# Replacements in a nanobody against bacterial 30S ribosomal protein S23

Target, 30S ribosomal protein S23: MELTKTIYAITEKFPKNETFGLSSQIQRAMVSVPSNIAEGALRQYKKEFLQFLHLARGSLGEVITQLEVAKELKYIDEETTISIGNKLEELMKMINGTIASLRKNHDLR

Starting nanobody, numbered sequentially along its chain: QVQLVESGGGLVQAGGSLRLSCAASGSISNAIVEGWYRQAPGKQRELVAAIYFQLLNYYADSVKGRFTLSRDNAKNTVYLQMNSLKPEDTAVYYCNVNDGLDYWGQGTQVTVSS

In silico complex, binder last:
């Protein structure tokens, strides 16, 4: 399942008073993750890719935090929170690993 | 090393569909980027769609809602389903995989006639 679609499906079930609140904030943060990776991948130099990977990581941290808020507010159940949380942590580890690998290449332009 | 083979290009009328395939000779289960670029004659190569970390899909605005990426892990293959094709989609489409090293296919021609 595509991760962004999963986040939209979860957040669209939040109470209607969150449509322009927590739902919208999580959705914007989630869309920013692949958008920043795509922007970095279009760049010529690896150090620019690093900058966009850091931005993507920040947006992913925002999604993780906001989903925890949604869980505390009982908008999503614990099983759903664990399932999506595991996928988000997997992505975080992959982004961190890529950042670390690119930083070891001191020959970046 | 990974070798990439694209297939599925061809000639199609506007409004039609094609499915591009990119088969990899090695494992792409650890890929950072798997995607499709296209290049029309005299134009710069542009990103069309990508899967990042096998979890996140990205689509260029010009193809959103018309193109869909998918993977078949058993076949080590990435697909680009292209629907509602327009003459502006005419280009050579290149498969790209990055797993720390950057790999490109040879390209497959897509021609959309009006």
């Amino acid at each position: 399942m595509e991760l962004t679609k999963t986040i939209y499906a979860i957040t669209e079930k939040f109470p209607k008073n969150e449509t322009f609140g927590l739902s919208s904030q999580i959705q914007r943060a989630m869309v920013s993750v692949p958008s920043n990776i795509a922007e970095g991948a279009l760049r010529q130099y690896k150090k620019e890719f690093l900058q966009f990977l850091h931005l993507a990581r920040g947006s992913l941290g925002e999604v993780i935090t906001q989903l925890e808020v949604a869980k505390e507010l009982k908008y999503i159940d614990e099983e759903t929170t664990i399932s999506i949380g595991n996928k988000l942590e997997e992505l975080m580890k992959m982004i961190n690993g890529t950042i670390a690998s690119l930083r070891k290449n001191h020959d970046l332009r | 090393q990974v070798q990439l083979v694209e297939s599925g290009g061809g000639l199609v009328q506007a409004g039609g569909s094609l499915r591009l395939s990119c088969a990899a000779s090695g494992s792409i289960s650890n890929a950072i980027v798997e995607g499709w670029y296209r290049q029309a004659p005299g134009k710069q190569r542009e990103l069309v769609a990508a899967i990042y970390f096998q979890l996140l899909n990205y689509y260029a605005d010009s193809v959103k809602g018309r193109f869909t990426l998918s993977r078949d892990n058993a076949k080590n293959t990435v697909y680009l389903q292209m629907n509602s094709l327009k003459p502006e989609d005419t280009a050579v489409y290149y498969c790209n995989v990055n797993d720390g090293l950057d790999y490109w296919g040879q390209g497959t021609q897509v021609t959309v006639s009006s």

Every structure and every change in binding described here was predicted by computation, and none was measured.

## 1. F53M+L55I+L56V

This candidate, with three replacements in the binder's CDR2, was inferior by the score to the starting design, which remained the incumbent. The side chains stayed hydrophobic but changed shape. Neither design had a reliable pose, so contacts could not explain the difference.

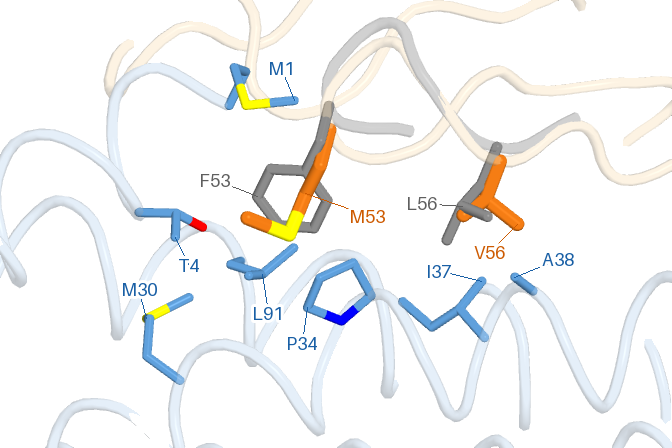
F53M and L56V with target M30, P34, I37 and L91, the old binder laid onto the new pose, with old side chains gray, new ones orange and target residues blue. These views use one predicted model apiece and draw its polar contacts as dashes; the description keeps to bonds found in a majority of the models.

## 2. L55F+Y58W

By the score, L55F+Y58W was inferior to the starting design. Both replacements put larger aromatic groups into CDR2, but the binder's placement remained uncertain and offered no explanation.

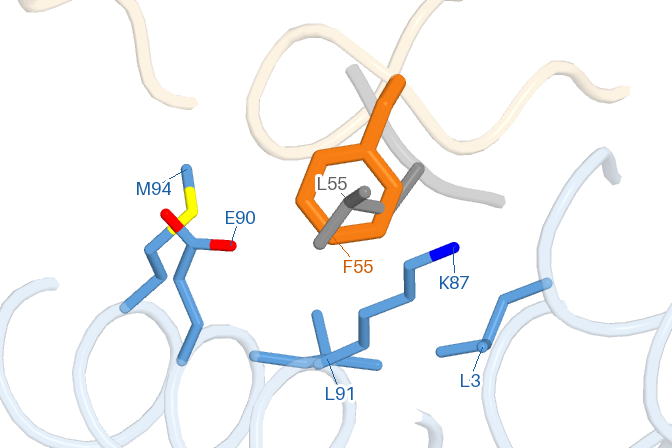
L55F with target L3, E90, L91 and M94.

## 3. Y52L+G100L

Y52L+G100L proved far superior by the score and became the incumbent. A well-defined pose emerged, with binder L52 in CDR2 resting against target P34 and I37, and binder L100 in CDR3 against target L102. Leucine plausibly suited both nonpolar helical patches, being more compact than tyrosine and supplying a side chain that glycine lacked. Their separate contributions were unknown.

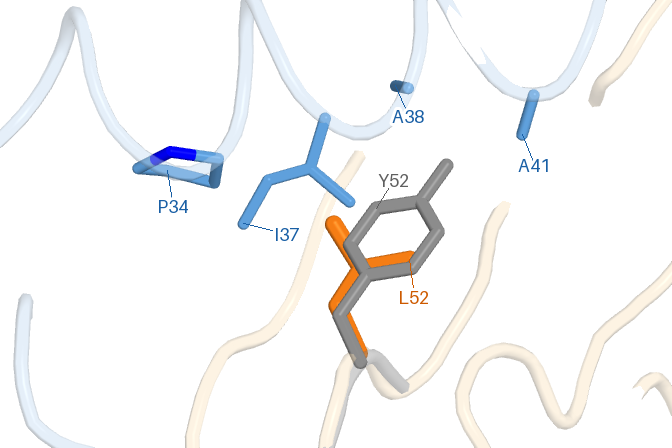
Y52L with target P34, I37, A38 and A41.

## 4. V33R+N57I

The score left V33R+N57I about level with the incumbent, and it was not kept. In CDR1, binder V33 had only grazed target A41, whereas arginine lay against it. Binder I57 preserved the asparagine's packing and backbone hydrogen bond with target E2. Framework Y37 of the binder also gained a hydrogen bond to the backbone of target A41, but the added contacts brought no net benefit.

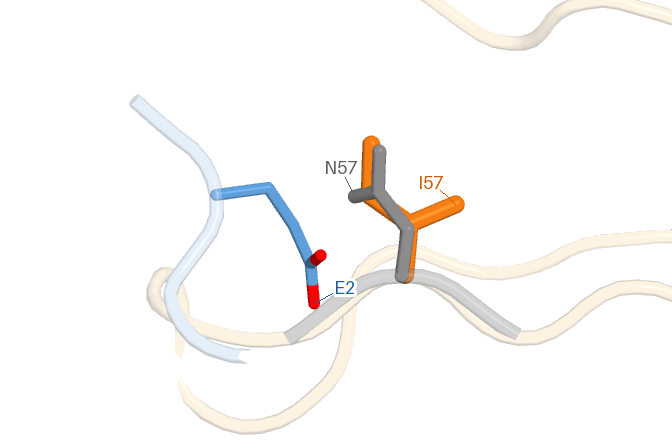
N57I with target E2.

## 5. I28T+N57I+L101V

This candidate was superior by the score, and all three replacements were carried forward. Binder positions 28 in CDR1 and 101 in CDR3 had no persistent target contact before or after. Position 57 again held its contacts with target E2, consistent with a hydrogen bond that did not need the asparagine side chain. The contacts did not account for the gain.

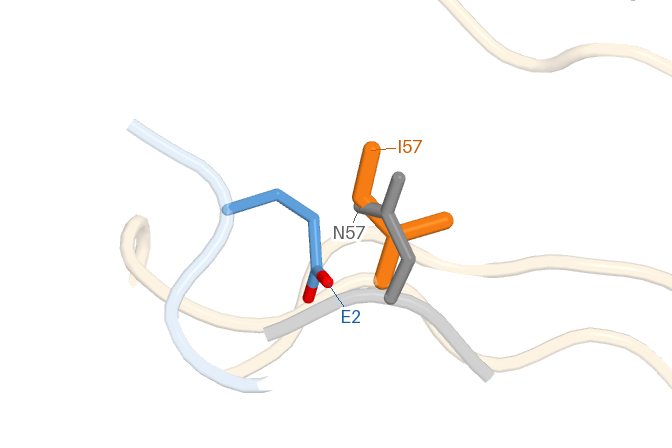
N57I with target E2.

## 6. V33M+L56Y

V33M+L56Y was far inferior by the score, and the pose became unreliable. In the incumbent, binder L56 sat against target L3, P34 and L91, while binder V33 just reached target A41. A bulky, hydroxyl-bearing ring may have fitted the leucine's nonpolar site poorly, though the methionine could also have contributed.

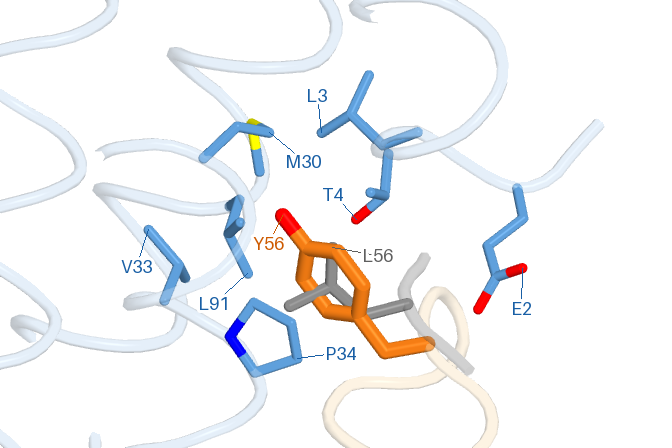
L56Y with target L3, M30, P34 and L91.

## 7. F53I+L56I+I57Q

The score rated this CDR2 candidate far inferior. Binder F53 had lain against target I37, L53, L91, M94, I95 and T98, but no dependable pose survived the replacements. Isoleucine branches close to the backbone and may have reproduced neither the ring's broad surface nor the reach of binder L56. Glutamine's part could not be separated.

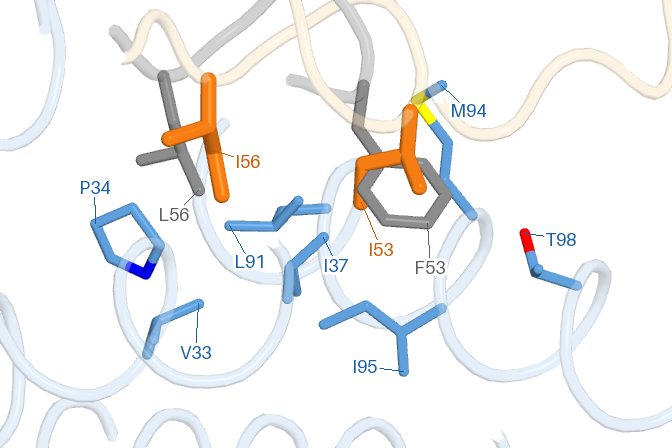
F53I and L56I with target P34, I37, L91, M94 and I95.

## 8. L55Q+L56I

L55Q+L56I came out inferior by the score. Binder L55 had formed a backbone-to-backbone hydrogen bond with target L3 and packed against L3, E90, L91 and M94. The polar glutamine kept only L91. Binder I56 retained target P34 and L91 but also lost L3. Binder Y58 picked up target P34, which apparently did not make up for releasing the target's N-terminal end.

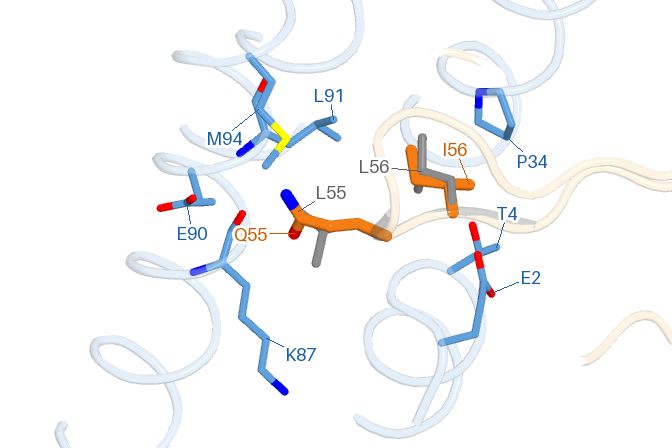
L55Q and L56I with target P34, E90, L91 and M94.

## 9. L55D+L56P

By the score, this pair was far inferior to the incumbent. Binder D55 touched target L3 and hydrogen-bonded to its backbone, but gave up E90, L91 and M94 and brought a negative charge near target E2. Binder P56 kept target P34 and L91 without L3, and binder Y58 again reached P34. Charge repulsion and reduced hydrophobic packing were both plausible costs.

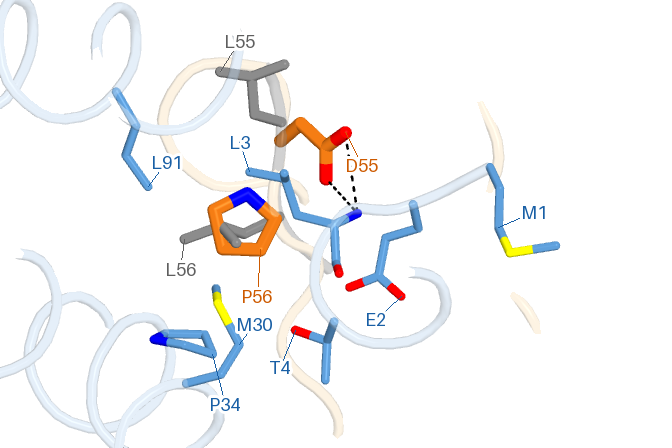
L55D and L56P with target E2, L3, P34 and L91.

## 10. L56Y+L100Y

The double tyrosine candidate was far inferior by the score. Binder L56 had contacted target L3, P34 and L91, and binder L100 had contacted target L102; afterwards the binder could not be placed with confidence. This echoed candidate 6 and cast further suspicion on tyrosine at 56, without isolating it.

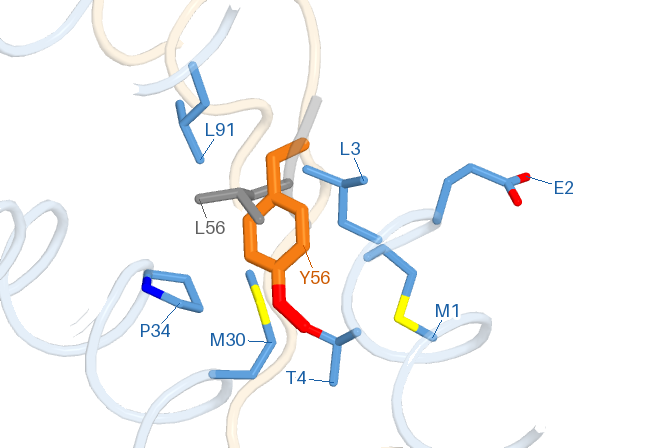
L56Y with target L3, M30, P34 and L91.

## 11. V33L+N98K

V33L+N98K was superior by the score and took over as the incumbent. Binder L33 brushed target A41 much as valine had. In CDR3, where N98 had made no lasting contact, K98 lay against target A41 and F49, and binder L100 added target S101. Lysine's long aliphatic stem probably reached a nonpolar surface that asparagine could not, although its effect was not separated from that of V33L.

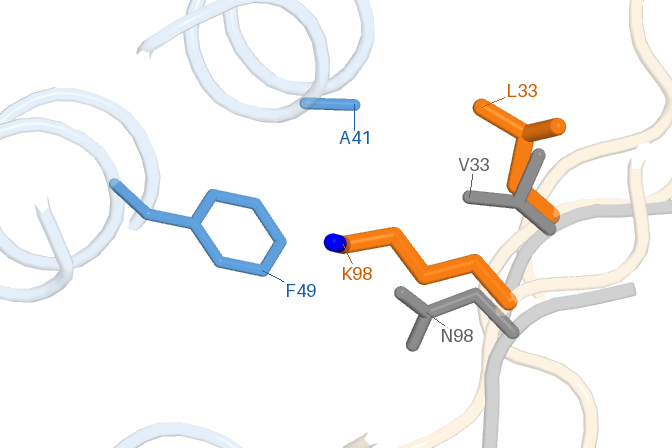
N98K and V33L with target A41 and F49.

## 12. L52F+L56K

Against the new incumbent, L52F+L56K was far inferior by the score. No trustworthy pose remained. The candidate enlarged the binder side chain facing target P34 and I37, and put a charge where binder L56 had met target L3, P34 and L91. Burying lysine's charged tip among those residues would be expected to be costly.

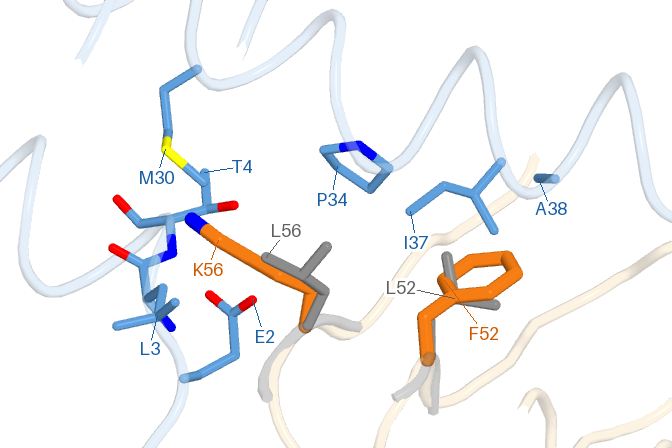
L56K and L52F with target L3, P34, I37 and A38, the variant laid onto the earlier design's pose.

## 13. L52F+D99N

This candidate was inferior by the score. Binder F52 kept target P34 and I37 and added A38, but binder L55 lost target M94, perhaps because the larger ring shifted CDR2. Position 99 in CDR3 made no stable contact with either side chain. The pose survived L52F here, which suggested that L56K had contributed to its loss in candidate 12.

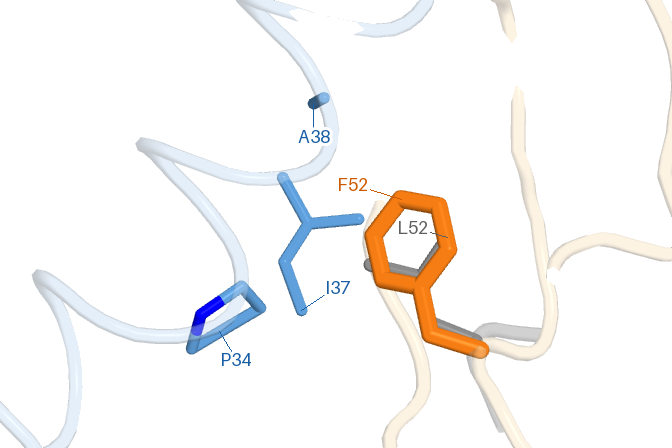
L52F with target P34, I37 and A38.

## 14. L52H+F53W+I57K

The score placed L52H+F53W+I57K far below the incumbent, as a much inferior candidate. Binder W53 retained the phenylalanine's contacts and added a hydrogen bond to target T98. However, binder H52 lost target P34, and binder K57 lost the backbone bond to target E2, only skimming E2 and P34. Binder L56 gained target V33, while binder L55 lost target M94 and both its packing and hydrogen bond with L3. The loosened hold on the target's N-terminus probably outweighed the additions.

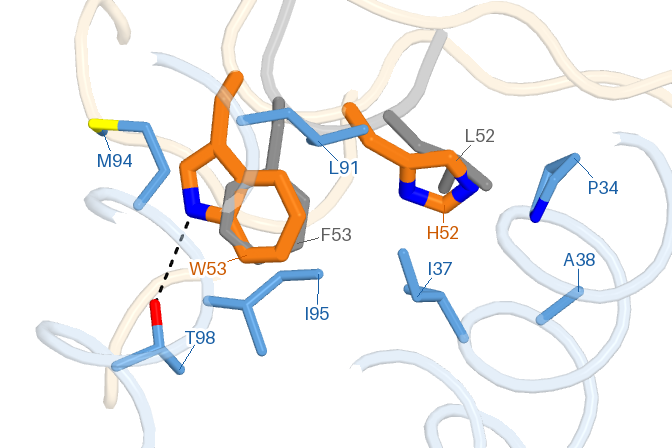
F53W and L52H with target P34, I37, M94 and T98.

## 15. F53I+L56I

F53I+L56I was far inferior by the score. As in candidate 7, the pose became uncertain, this time without I57Q. Binder F53 had covered target I37, L91, M94, I95 and T98, and binder L56 had covered L3, P34 and L91. Since L56I had left a defined pose in candidate 8, removing the ring at 53 was the likelier cause.

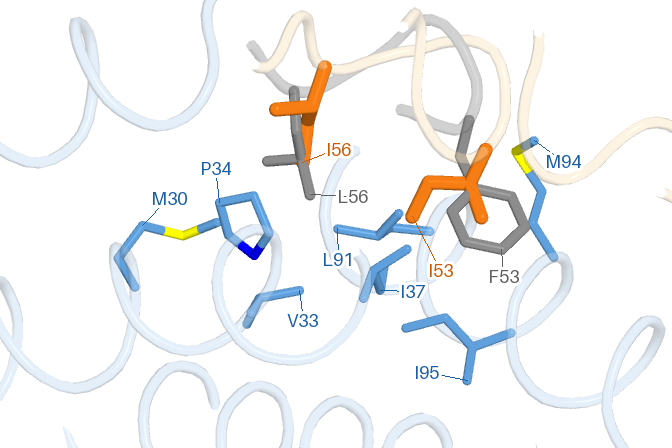
F53I and L56I with target P34, I37, L91, M94 and I95.

## 16. I32L+F53L

By the score, I32L+F53L was also far inferior, and it lacked a credible pose. Binder I32 in CDR1 had packed against target F49 and T98, the latter shared with binder F53. Both replacements were hydrophobic, which suggested that shape mattered as well as nonpolar character, though either could have been responsible.

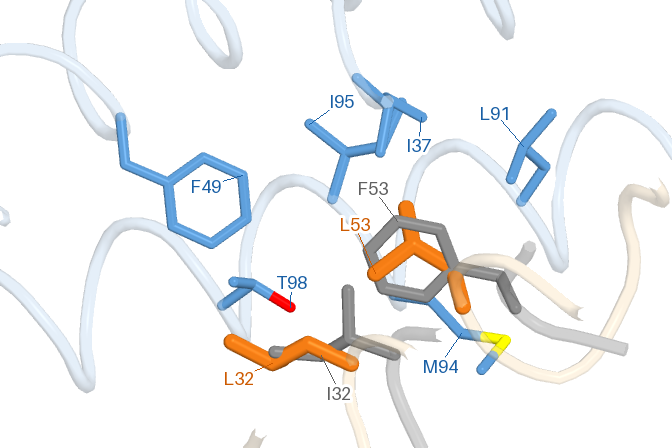
F53L and I32L with target I37, F49, M94 and T98.

## The best design and what the target favors

Candidate 11 was the best overall, far superior to the start by the score and with a confidently predicted interface. It carried I28T+V33L+Y52L+N57I+N98K+G100L+L101V.

Final sequence: QVQLVESGGGLVQAGGSLRLSCAASGSTSNAILEGWYRQAPGKQRELVAAILFQLLIYYADSVKGRFTLSRDNAKNTVYLQMNSLKPEDTAVYYCNVKDLVDYWGQGTQVTVSS

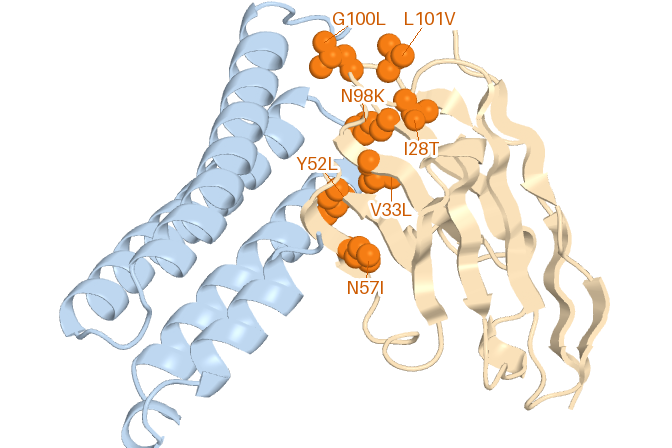
The whole final complex, with the target pale blue, the binder pale orange and side chains that differ from the start as orange spheres.

The predictions favored a largely hydrophobic interface centered on CDR2. Binder F53 supplied an aromatic ring for target I37, L91, M94, I95 and T98. Leucines suited binder position 52, against target P34 and I37, and positions 55 and 56, against target L3, L91 and their neighbors. Backbone hydrogen bonds from binder L55 and I57 secured target L3 and E2.

Around that core, the favored design used binder I32 and the long K98 side chain against target F49, and binder L100 against target S101 and L102. Binder Y58 and framework Y37 and L47 together covered target S35, A38 and L42.

Because replacements always came in groups, the cautions were inferences. The predictions argued against non-aromatic side chains at binder position 53, rings at 52, polar or acidic groups at 55, and bulky, charged or shorter side chains at 56. They favored preserving the CDR2 fit and its backbone bonds over adding contacts at their expense.